The starting design is a 64-residue minibinder with three helices, set against a bacterial DUF669 domain-containing protein.

Target sequence: MDLEQYGGLEVSQEDEQIAPGKYVMQYLEETEIRNDSGWIGCRMTFQIQGPKHQGRLVSGLFTVANPNSPKSVEIGKTELSALASSCGLTELKNTEQLKGIRFNGVVKINDNGYAELDPAYGKNFSRCEQGESILPKEEVAEPKPIEVDPLDSEEIPF

Starting binder sequence: SSRYLGYYAEFLRVLDPDPYVTPDMYDELDELFERSDDMTLEELRKEFEKMKEKLKERREEKKN

This is the structural model for those sequences.
């Protein structure tokens, strides 16, 4: 029997890997990483809120400085701006501003077989409904209407 | 080319933290993505694997 006619067969995995797809997430923490080339990256850790894999962690890496590639820095800033916008922020001056806010992010499987955040030039971040918070309810601030500030470098003239 | 824009960002995320990456490799990546509309994803990834092998060779040269 030619199994290719039926799209082939995939072998099931026991310990459930985070499947590629769109998830509700929130930011938890970050680590700054540097090397001798002058590259500086921000590795952010996000917790999946659902619809599946609730509580699982994924990371994303954002370049914030690189003397050898202005394009990398542009992409990193664009992706962080999209993340902030997906959280309803008008500016991102401190990553603490991201805490406690849900957004939609996309997970992919990297070349080493691990799940990681896929920002895709910022296209894979979007605002989600802020239903009943699973965080402590008190002290949760609602995002304000957008006032464009320090992250508006080369963008929309308003 | 916008067909693989997310992969461009992905590949930059691999190159950026590597201490042996050179400006020429960023130029090579840009050239690869200029012609990428004519490539399948498998071909694109194979070309990027060649770039990763260059990084491995540079790492071994500096150790020796």
């Amino acid at each position: 029997m030619d199994l290719e006619q039926y799209g082939g067969l995939e072998v099931s995995q026991e310990d459930e890997q985070i499947a590629p797809g769109k998830y509700v997430m929130q930011y938890l923490e970050e680590t700054e990483i540097r090397n001798d080339s002058g590259w500086i990256g921000c590795r952010m850790t996000f917790q999946i809120q659902g619809p599946k894999h609730q509580g699982r962690l994924v990371s994303g890496l954002f370049t914030v400085a690189n003397p050898n590639s202005p394009k990398s820095v542009e992409i990193g800033k664009t992706e962080l701006s999209a993340l902030a916008s997906s959280c309803g922020l008008t500016e991102l001056k401190n990553t603490e501003q991201l805490k406690g806010i849900r957004f939609n992010g996309v997970v992919k499987i990297n070349d080493n077989g691990y799940a990681e955040l896929d920002p895709a030039y910022g296209k894979n971040f979007s605002r989600c409904e802020q239903g009943e918070s699973i965080l402590p309810k008190e002290e949760v601030a609602e995002p304000k209407p957008i006032e464009v500030d320090p992250l508006d470098s080369e963008e929309i003239p308003f | 080319s916008s067909r693989y824009l997310g992969y461009y960002a992905e590949f930059l995320r691999v190159l950026d933290p590597d201490p042996y990456v050179t400006p020429d490799m960023y130029d090579e990546l840009d050239e690869l993505f200029e012609r990428s509309d004519d490539m399948t994803l498998e071909e694109l990834r194979k070309e990027f694997e060649k770039m990763k092998e260059k990084l491995k060779e540079r790492r071994e040269e500096k150790k020796n």

The binder's first helix makes most of the contacts. Its Leu5 rests on target Tyr121, Tyr8 and Ala9 meet Ile75, and Glu10 and Arg13 form salt bridges with Lys108 and Glu79. At the end of this helix, Asp16 hydrogen-bonds to target Thr63, Asn66 and Ser72, while Pro17, in the following loop, lies against Trp39 and Leu61. From the second helix, Tyr26 reaches the target loop carrying Asn66, Asn68 and Ser69.

All structures and outcomes here come from a structural model, so they are plausible predictions that no experiment has checked. Every swap is in the binder, and each candidate is built on the running best and compared with it.

## Candidate 1

Problem: What does E10D + F33Y do to the starting design?

Solution: It is predicted to bind better and becomes the running best. The shorter Asp10 keeps the salt bridge to target Lys108, though it sits near the like-charged Asp118. Tyr33 packs against target Lys71, where phenylalanine had no steady contact. An unfavorable approach between binder Glu49 and target Asp111 also disappears. The new packing may help, but neither swap can be credited alone.

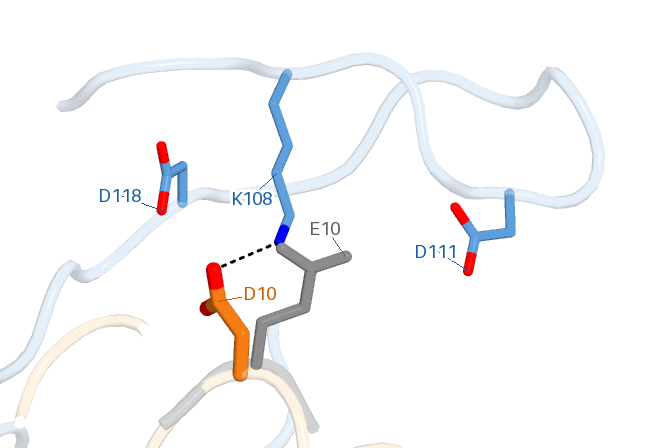
E10D with target Lys108, Asp111 and Asp118, showing the old side chain in gray, the new one in orange and the target's residues in blue. In every panel, a dashed line is a polar contact in that particular model; the text goes by what most predictions agree on, which may be fewer bonds.

## Candidate 2

Problem: How does A9N + D10G, at neighboring positions in the first helix, fare?

Solution: The modelled interface holds about level, and the running best stays. Asn9 keeps alanine's contact with target Ile75 and adds Tyr121. Gly10 gives up both the attraction to Lys108 and the repulsion from Asp118, and the pose shifts. These changes may offset one another, which suggests the Lys108 salt bridge is dispensable.

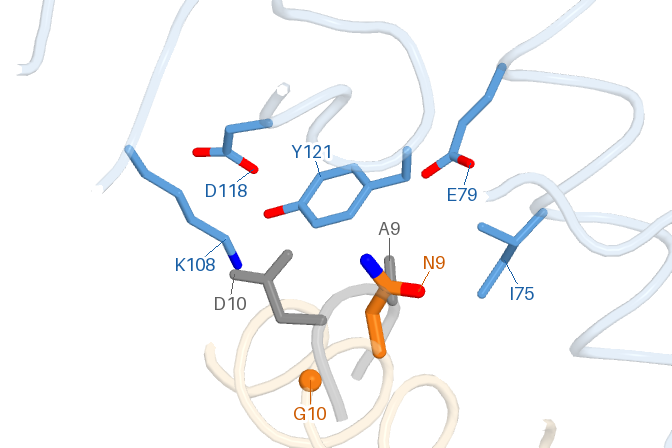
A9N + D10G with target Ile75, Lys108, Asp118 and Tyr121.

## Candidate 3

Problem: What follows from D16P + P17N, where the first helix ends?

Solution: The candidate is predicted to bind far worse, and the model cannot place it with confidence. Proline has no polar side chain to replace Asp16's hydrogen bonds to target Thr63, Asn66 and Ser72. Asn17 also removes the ring that lay against Trp39 and Leu61. Either loss, or an altered backbone, could be responsible.

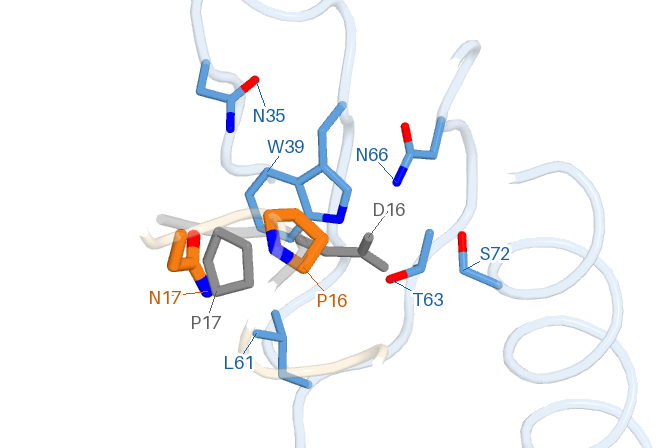
D16P + P17N with target Asn35, Trp39, Leu61, Thr63, Asn66 and Ser72.

## Candidate 4

Problem: Where does L5T + R13Y leave the first helix?

Solution: The modelled interface deteriorates sharply. Thr5 still touches target Tyr121 and adds a backbone hydrogen bond to it. Tyr13 hydrogen-bonds to target Glu79, but arginine's salt bridge there and its packing on Pro119 are gone. A neutral hydroxyl is probably a poor substitute for a positive charge beside this acid, although the smaller residue at position 5 may contribute.

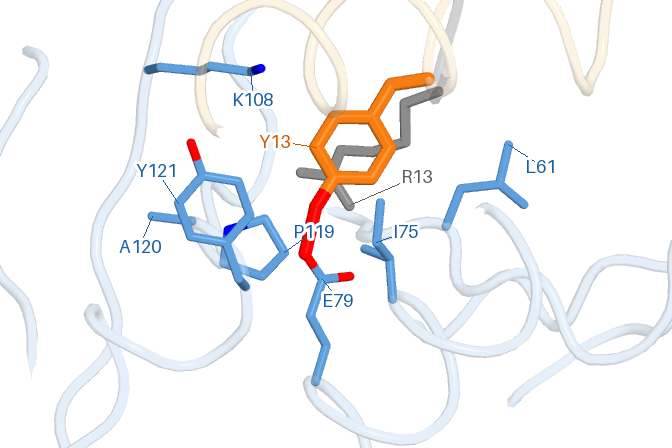
R13Y with target Leu61, Glu79 and Pro119.

## Candidate 5

Problem: What happens with R13K + D16Q?

Solution: Predicted binding is essentially unchanged, so the running best stands. Lys13 preserves the salt bridge to target Glu79 while losing the Pro119 contact. Gln16 reproduces aspartate's hydrogen bonds to target Thr63, Asn66 and Ser72. Position 16 therefore seems able to do without a charge, provided its polar group reaches those partners.

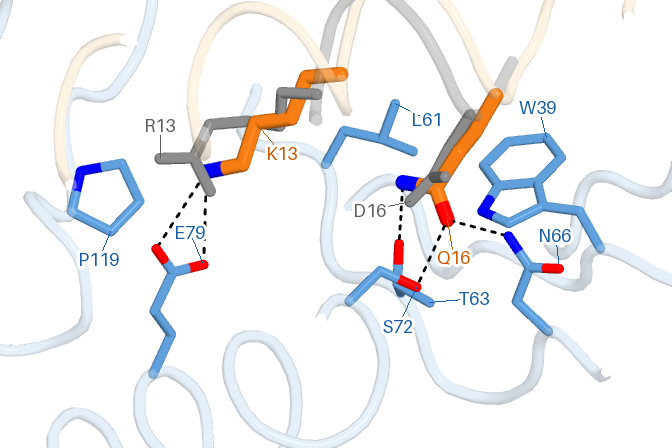
R13K + D16Q with target Trp39, Thr63, Asn66, Ser72, Glu79 and Pro119.

## Candidate 6

Problem: What do two leucines, D16L + Y26L, bring?

Solution: This pair is predicted to bind much worse. Leu16 still lies against target Trp39, and Leu26 against Asn68 and Ser69. However, their hydrocarbon side chains cannot hydrogen-bond, so position 16 loses its bonds to Thr63, Asn66 and Ser72, and position 26 its bond to Asn66. Packing alone appears insufficient on this polar patch.

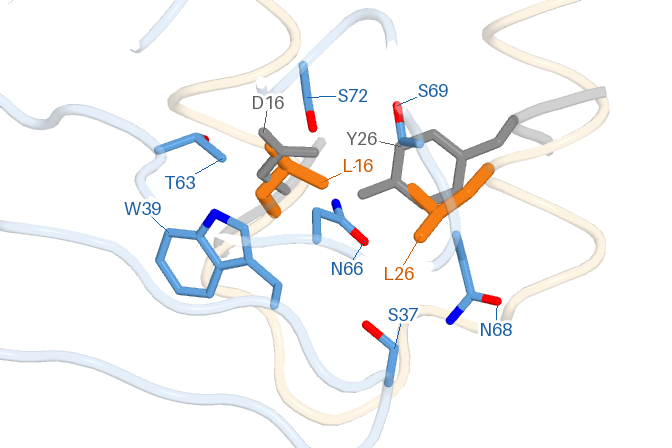
D16L + Y26L with target Trp39, Thr63, Asn66, Asn68, Ser69 and Ser72.

## Candidate 7

Problem: How does the binder respond to D16Y + Y33F?

Solution: The modelled interface deteriorates severely, leaving no reliable pose. Position 33, which as tyrosine touched target Lys71, returns to the phenylalanine that the starting design accommodated. That makes Tyr16 the likelier cause, since its large ring may not fit where aspartate met target Thr63, Asn66 and Ser72.

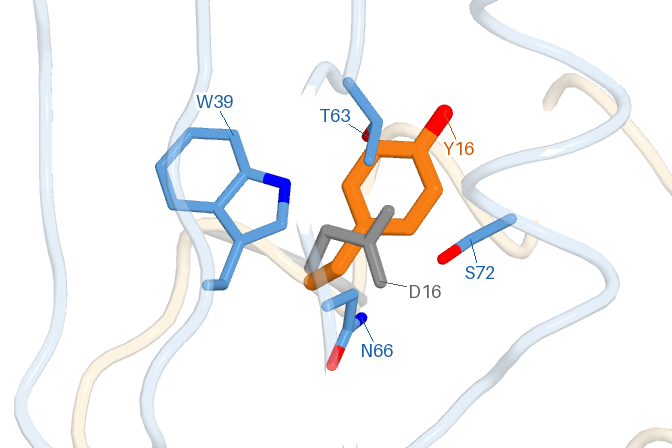
D16Y with target Trp39, Thr63, Asn66 and Ser72.

## Candidate 8

Problem: What is the effect of L5A + Y26L, one swap in each of the first two helices?

Solution: Binding is predicted to be far worse. Ala5 still touches target Tyr121, with less side chain to offer. Leu26 keeps the Asn68 contact but loses Ser69 and the hydrogen bond to Asn66. Binder Asp16 also loses its backbone bond to Asn35, and Pro17 its contact with Leu61, so the disturbance seems to spread beyond the swapped positions.

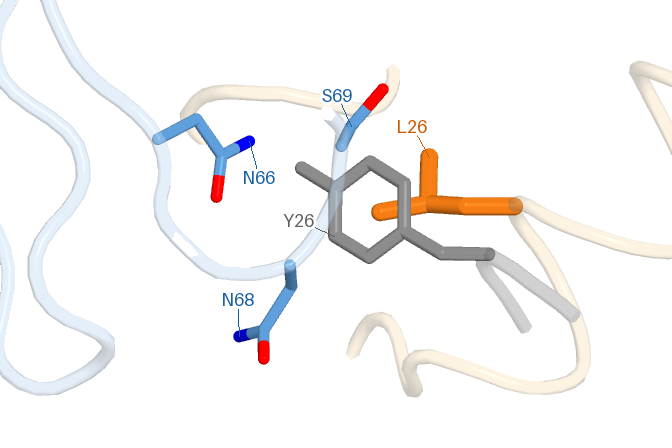
Y26L with target Asn66, Asn68 and Ser69.

## Candidate 9

Problem: How do the branched side chains of A9V + R13I perform?

Solution: The modelled interface deteriorates greatly. Val9 packs on target Ile75 and also reaches Tyr121, much as Asn9 did without apparent harm. Ile13 loses Glu79 and Pro119 and only grazes Lys108. The missing salt bridge is the more plausible explanation, as isoleucine has neither arginine's reach nor its charge.

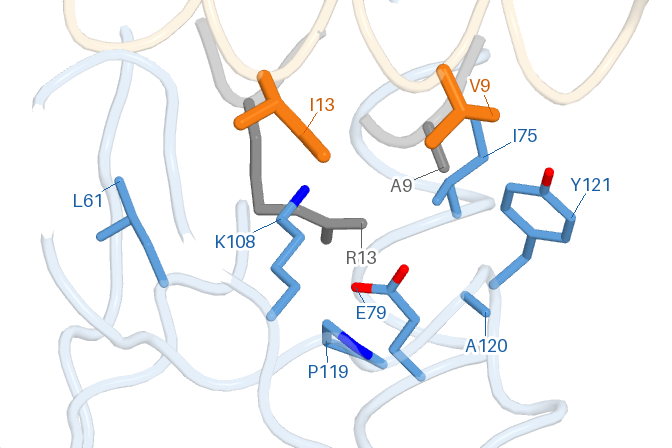
A9V + R13I with target Ile75, Glu79, Lys108, Pro119 and Tyr121.

## Candidate 10

Problem: What comes of P23A + Y26E in the second helix?

Solution: The candidate is predicted to bind far worse and has no dependable placement. In the running best, Pro23 and Tyr26 both lean on target Asn68, and Tyr26 also engages Asn66 and Ser69. Removing both rings probably strips away the surface that holds this loop, and glutamate's ability to accept hydrogen bonds does not appear to compensate.

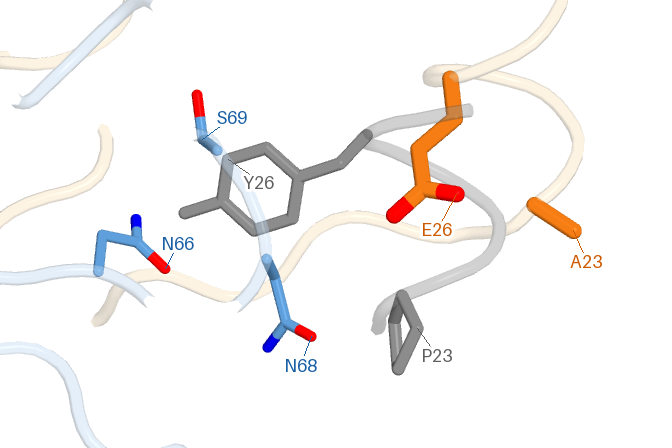
P23A + Y26E with target Asn66, Asn68 and Ser69.

## Candidate 11

Problem: What does R13I + D16W do to the complex?

Solution: Predicted binding becomes much worse, and no convincing pose emerges. Isoleucine cannot supply arginine's charge pairing with target Glu79. Tryptophan is probably too bulky for aspartate's place among Thr63, Asn66 and Ser72. With both polar sites changed together, their shares of the loss cannot be separated.

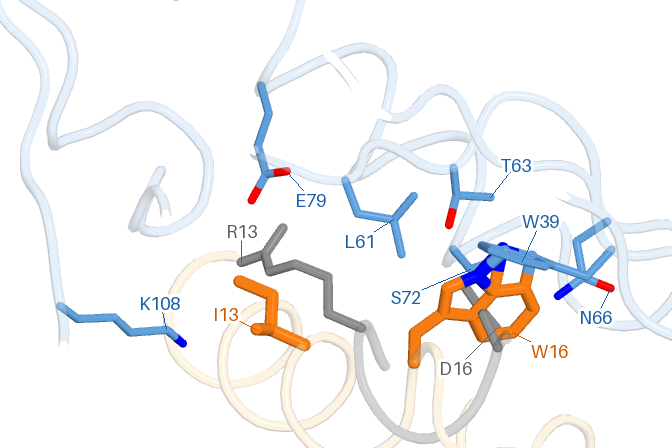
R13I + D16W with target Trp39, Thr63, Asn66, Ser72 and Glu79.

## Candidate 12

Problem: How does R13K + Y33W compare with the running best?

Solution: The two are predicted to bind about equally, and neither swap is carried forward. Lys13 again pairs with target Glu79, and it trades the Pro119 contact for a hydrogen bond to the backbone of Leu61. Trp33 merely brushes target Lys71, so close packing there seems less important than a positive charge at position 13.

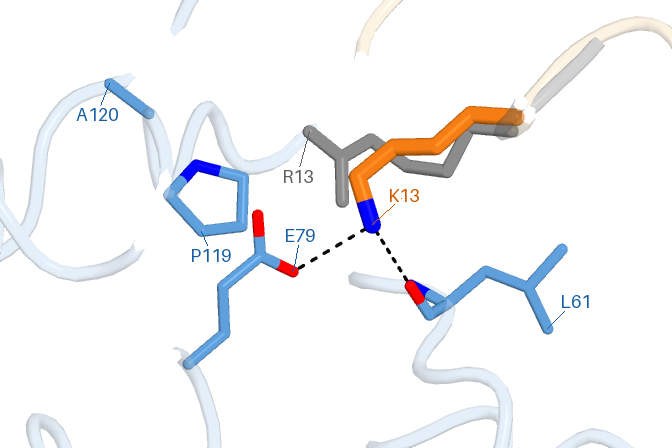
R13K with target Leu61, Glu79 and Pro119.

## Candidate 13

Problem: What results from P17A + Y33L?

Solution: The modelled interface deteriorates. Ala17 makes only glancing contact with target Asn35, Trp39 and Leu61, where proline sat against the latter two. Leu33 has no steady partner, although binder Leu12 now meets Lys71. Since position 33 can loosen its contact without evident cost, the loss of proline's compact, nonpolar ring is the stronger suspect.

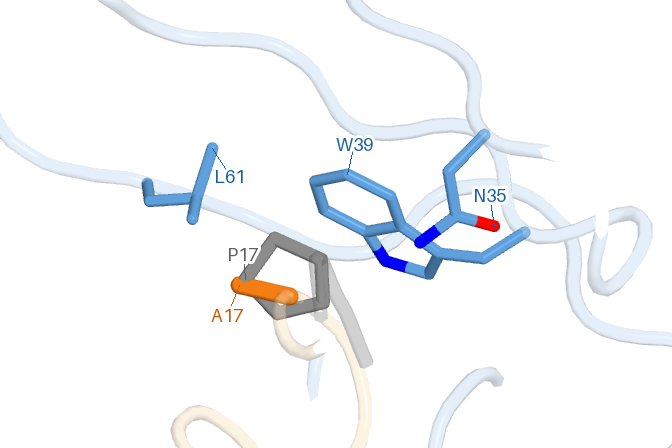
P17A with target Asn35, Trp39 and Leu61.

## Candidate 14

Problem: What do two phenylalanines, Y8F + L44F, change in the first and third helices?

Solution: The modelled interface improves, and this candidate becomes the running best. Tyr8 touched the target in the starting design, but neither position has a steady contact just before or after these swaps. A salt bridge between binder Lys52 and target Asp111 is even lost. The contacts do not explain the gain, though altered packing within the binder is one possibility.

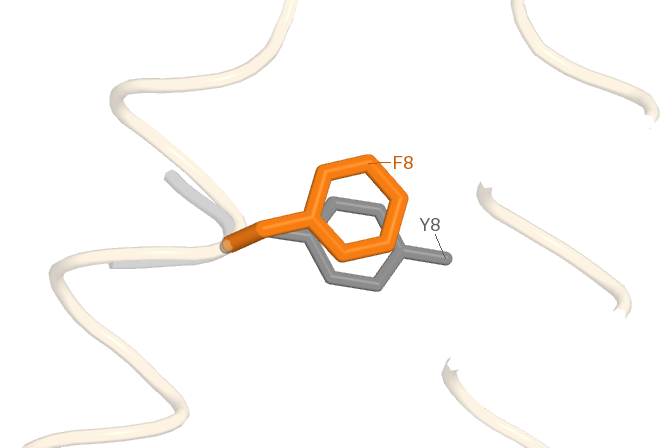
Y8F, with no target residue close enough to be drawn.

## Candidate 15

Problem: How does L5P + P17Q, adding one proline and removing another, turn out?

Solution: It is predicted to bind worse. Pro5 keeps the contact with target Tyr121 and adds Lys123, while Gln17 still lies against Trp39 and Leu61. With these contacts retained, the cause is unclear. Proline may disturb the first helix, or glutamine may leave the loop too flexible.

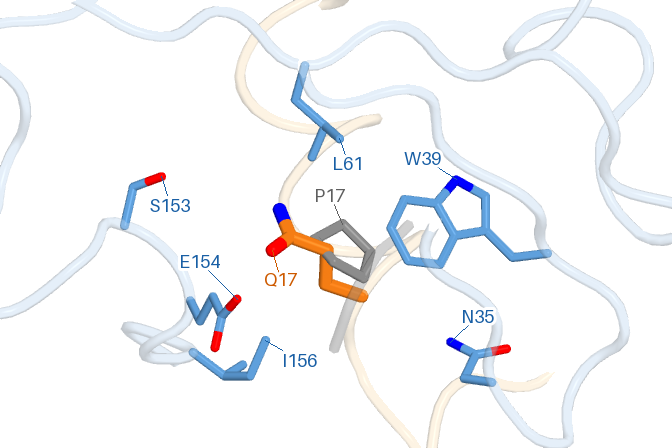
P17Q with target Asn35, Trp39 and Leu61.

## Candidate 16

Problem: What is the result of D16V + P23Q?

Solution: A large deterioration appears in the modelled interface. Gln23 keeps proline's contact with target Asn68 and adds a hydrogen bond to its backbone. Val16 retains the Trp39 contact and the backbone bond to Asn35, but cannot bond to Thr63, Asn66 or Ser72. Binder Arg13 and Pro17 also lose contact with Leu61. As with leucine, a nonpolar residue at position 16 is the likely problem.

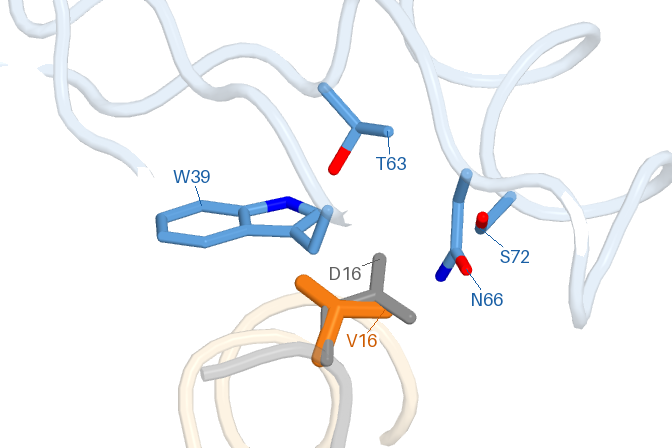
D16V with target Trp39, Thr63, Asn66 and Ser72, with the old binder laid onto the new pose.

## Candidate 17

Problem: Which way does D16E + Y26V move the prediction?

Solution: The candidate is predicted to bind worse. Glu16 keeps all of aspartate's hydrogen bonds and adds one to target Trp39. Val26, by contrast, loses Asn66 and Asn68 and scarcely reaches Ser69. Binder Phe8 gains contacts with Lys71 and Ile75, yet the net loss remains, most plausibly because tyrosine is missing from position 26.

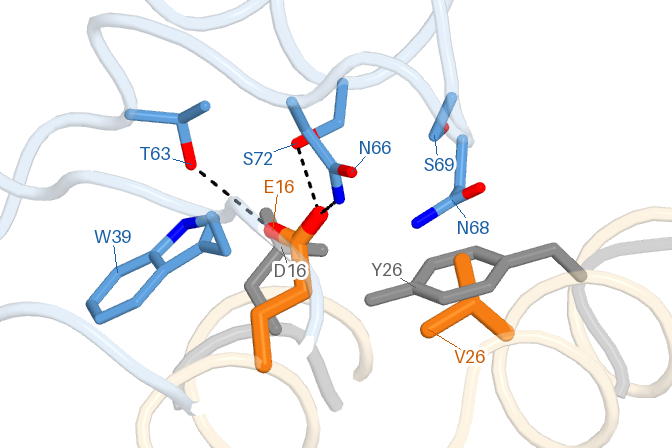
D16E + Y26V with target Trp39, Thr63, Asn66, Asn68, Ser69 and Ser72.

## Candidate 18

Problem: What does L5F + D16T deliver?

Solution: Predicted binding is far worse. Phe5 extends its packing from target Tyr121 to Ile75. Thr16 hydrogen-bonds to Trp39 but misses Thr63, Asn66 and Ser72, and binder Pro17 loses Leu61. Polarity alone seems insufficient at position 16, where threonine's short, branched side chain probably cannot reach the same partners.

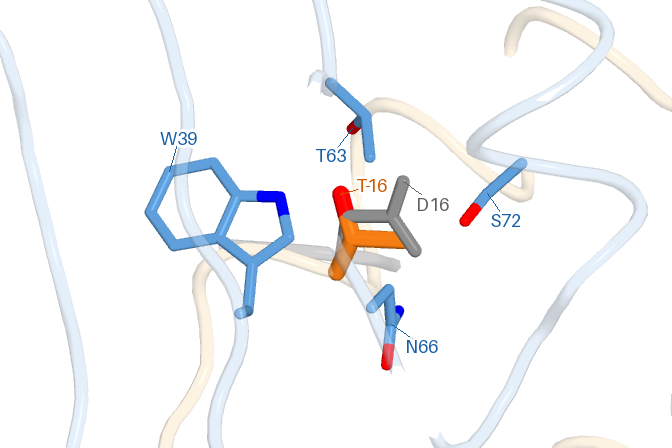
D16T with target Trp39, Thr63, Asn66 and Ser72.

## What this target wants

The best design overall is candidate 14, carrying Y8F + E10D + F33Y + L44F. It has a confidently modelled interface and is predicted to bind far better than the starting design.

Final binder sequence: SSRYLGYFADFLRVLDPDPYVTPDMYDELDELYERSDDMTLEEFRKEFEKMKEKLKERREEKKN

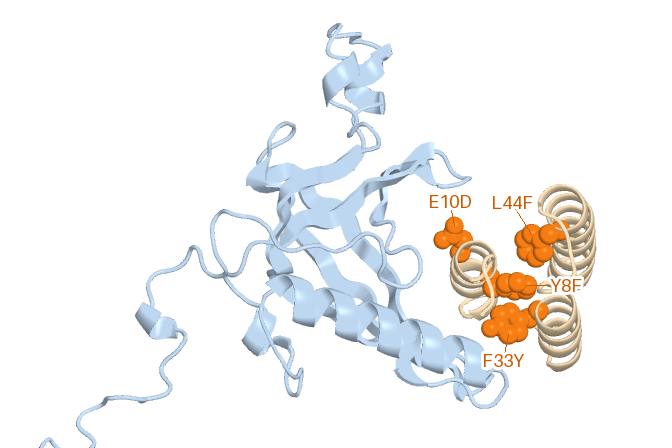
The whole final complex, with the target in pale blue, the binder in pale orange and the side chains that differ from the start as orange spheres.

Because the swaps come in pairs, preferences at single positions are inferences. The predictions favor a binder anchored at positions 13, 16, 17 and 26. Position 13 suits arginine or lysine, whose long, positive side chains pair with target Glu79. Position 16 needs a polar group that reaches target Thr63, Asn66 and Ser72. Aspartate and glutamine serve, and glutamate makes the same bonds, though its candidate is predicted to bind worse. Proline at 17 fits against target Trp39 and Leu61, and tyrosine at 26 combines a hydrogen bond to Asn66 with packing on Asn68 and Ser69.

Around these anchors, the predictions support keeping binder Leu5 against target Tyr121 and Pro23 against Asn68. Positions 9, 10 and 33 appear more tolerant, and the Phe8 and Phe44 pair is favored despite lacking steady target contacts. The changes to avoid are removing the positive charge at 13, placing a nonpolar, bulky or short branched residue at 16, and giving up the rings at 17 and 26.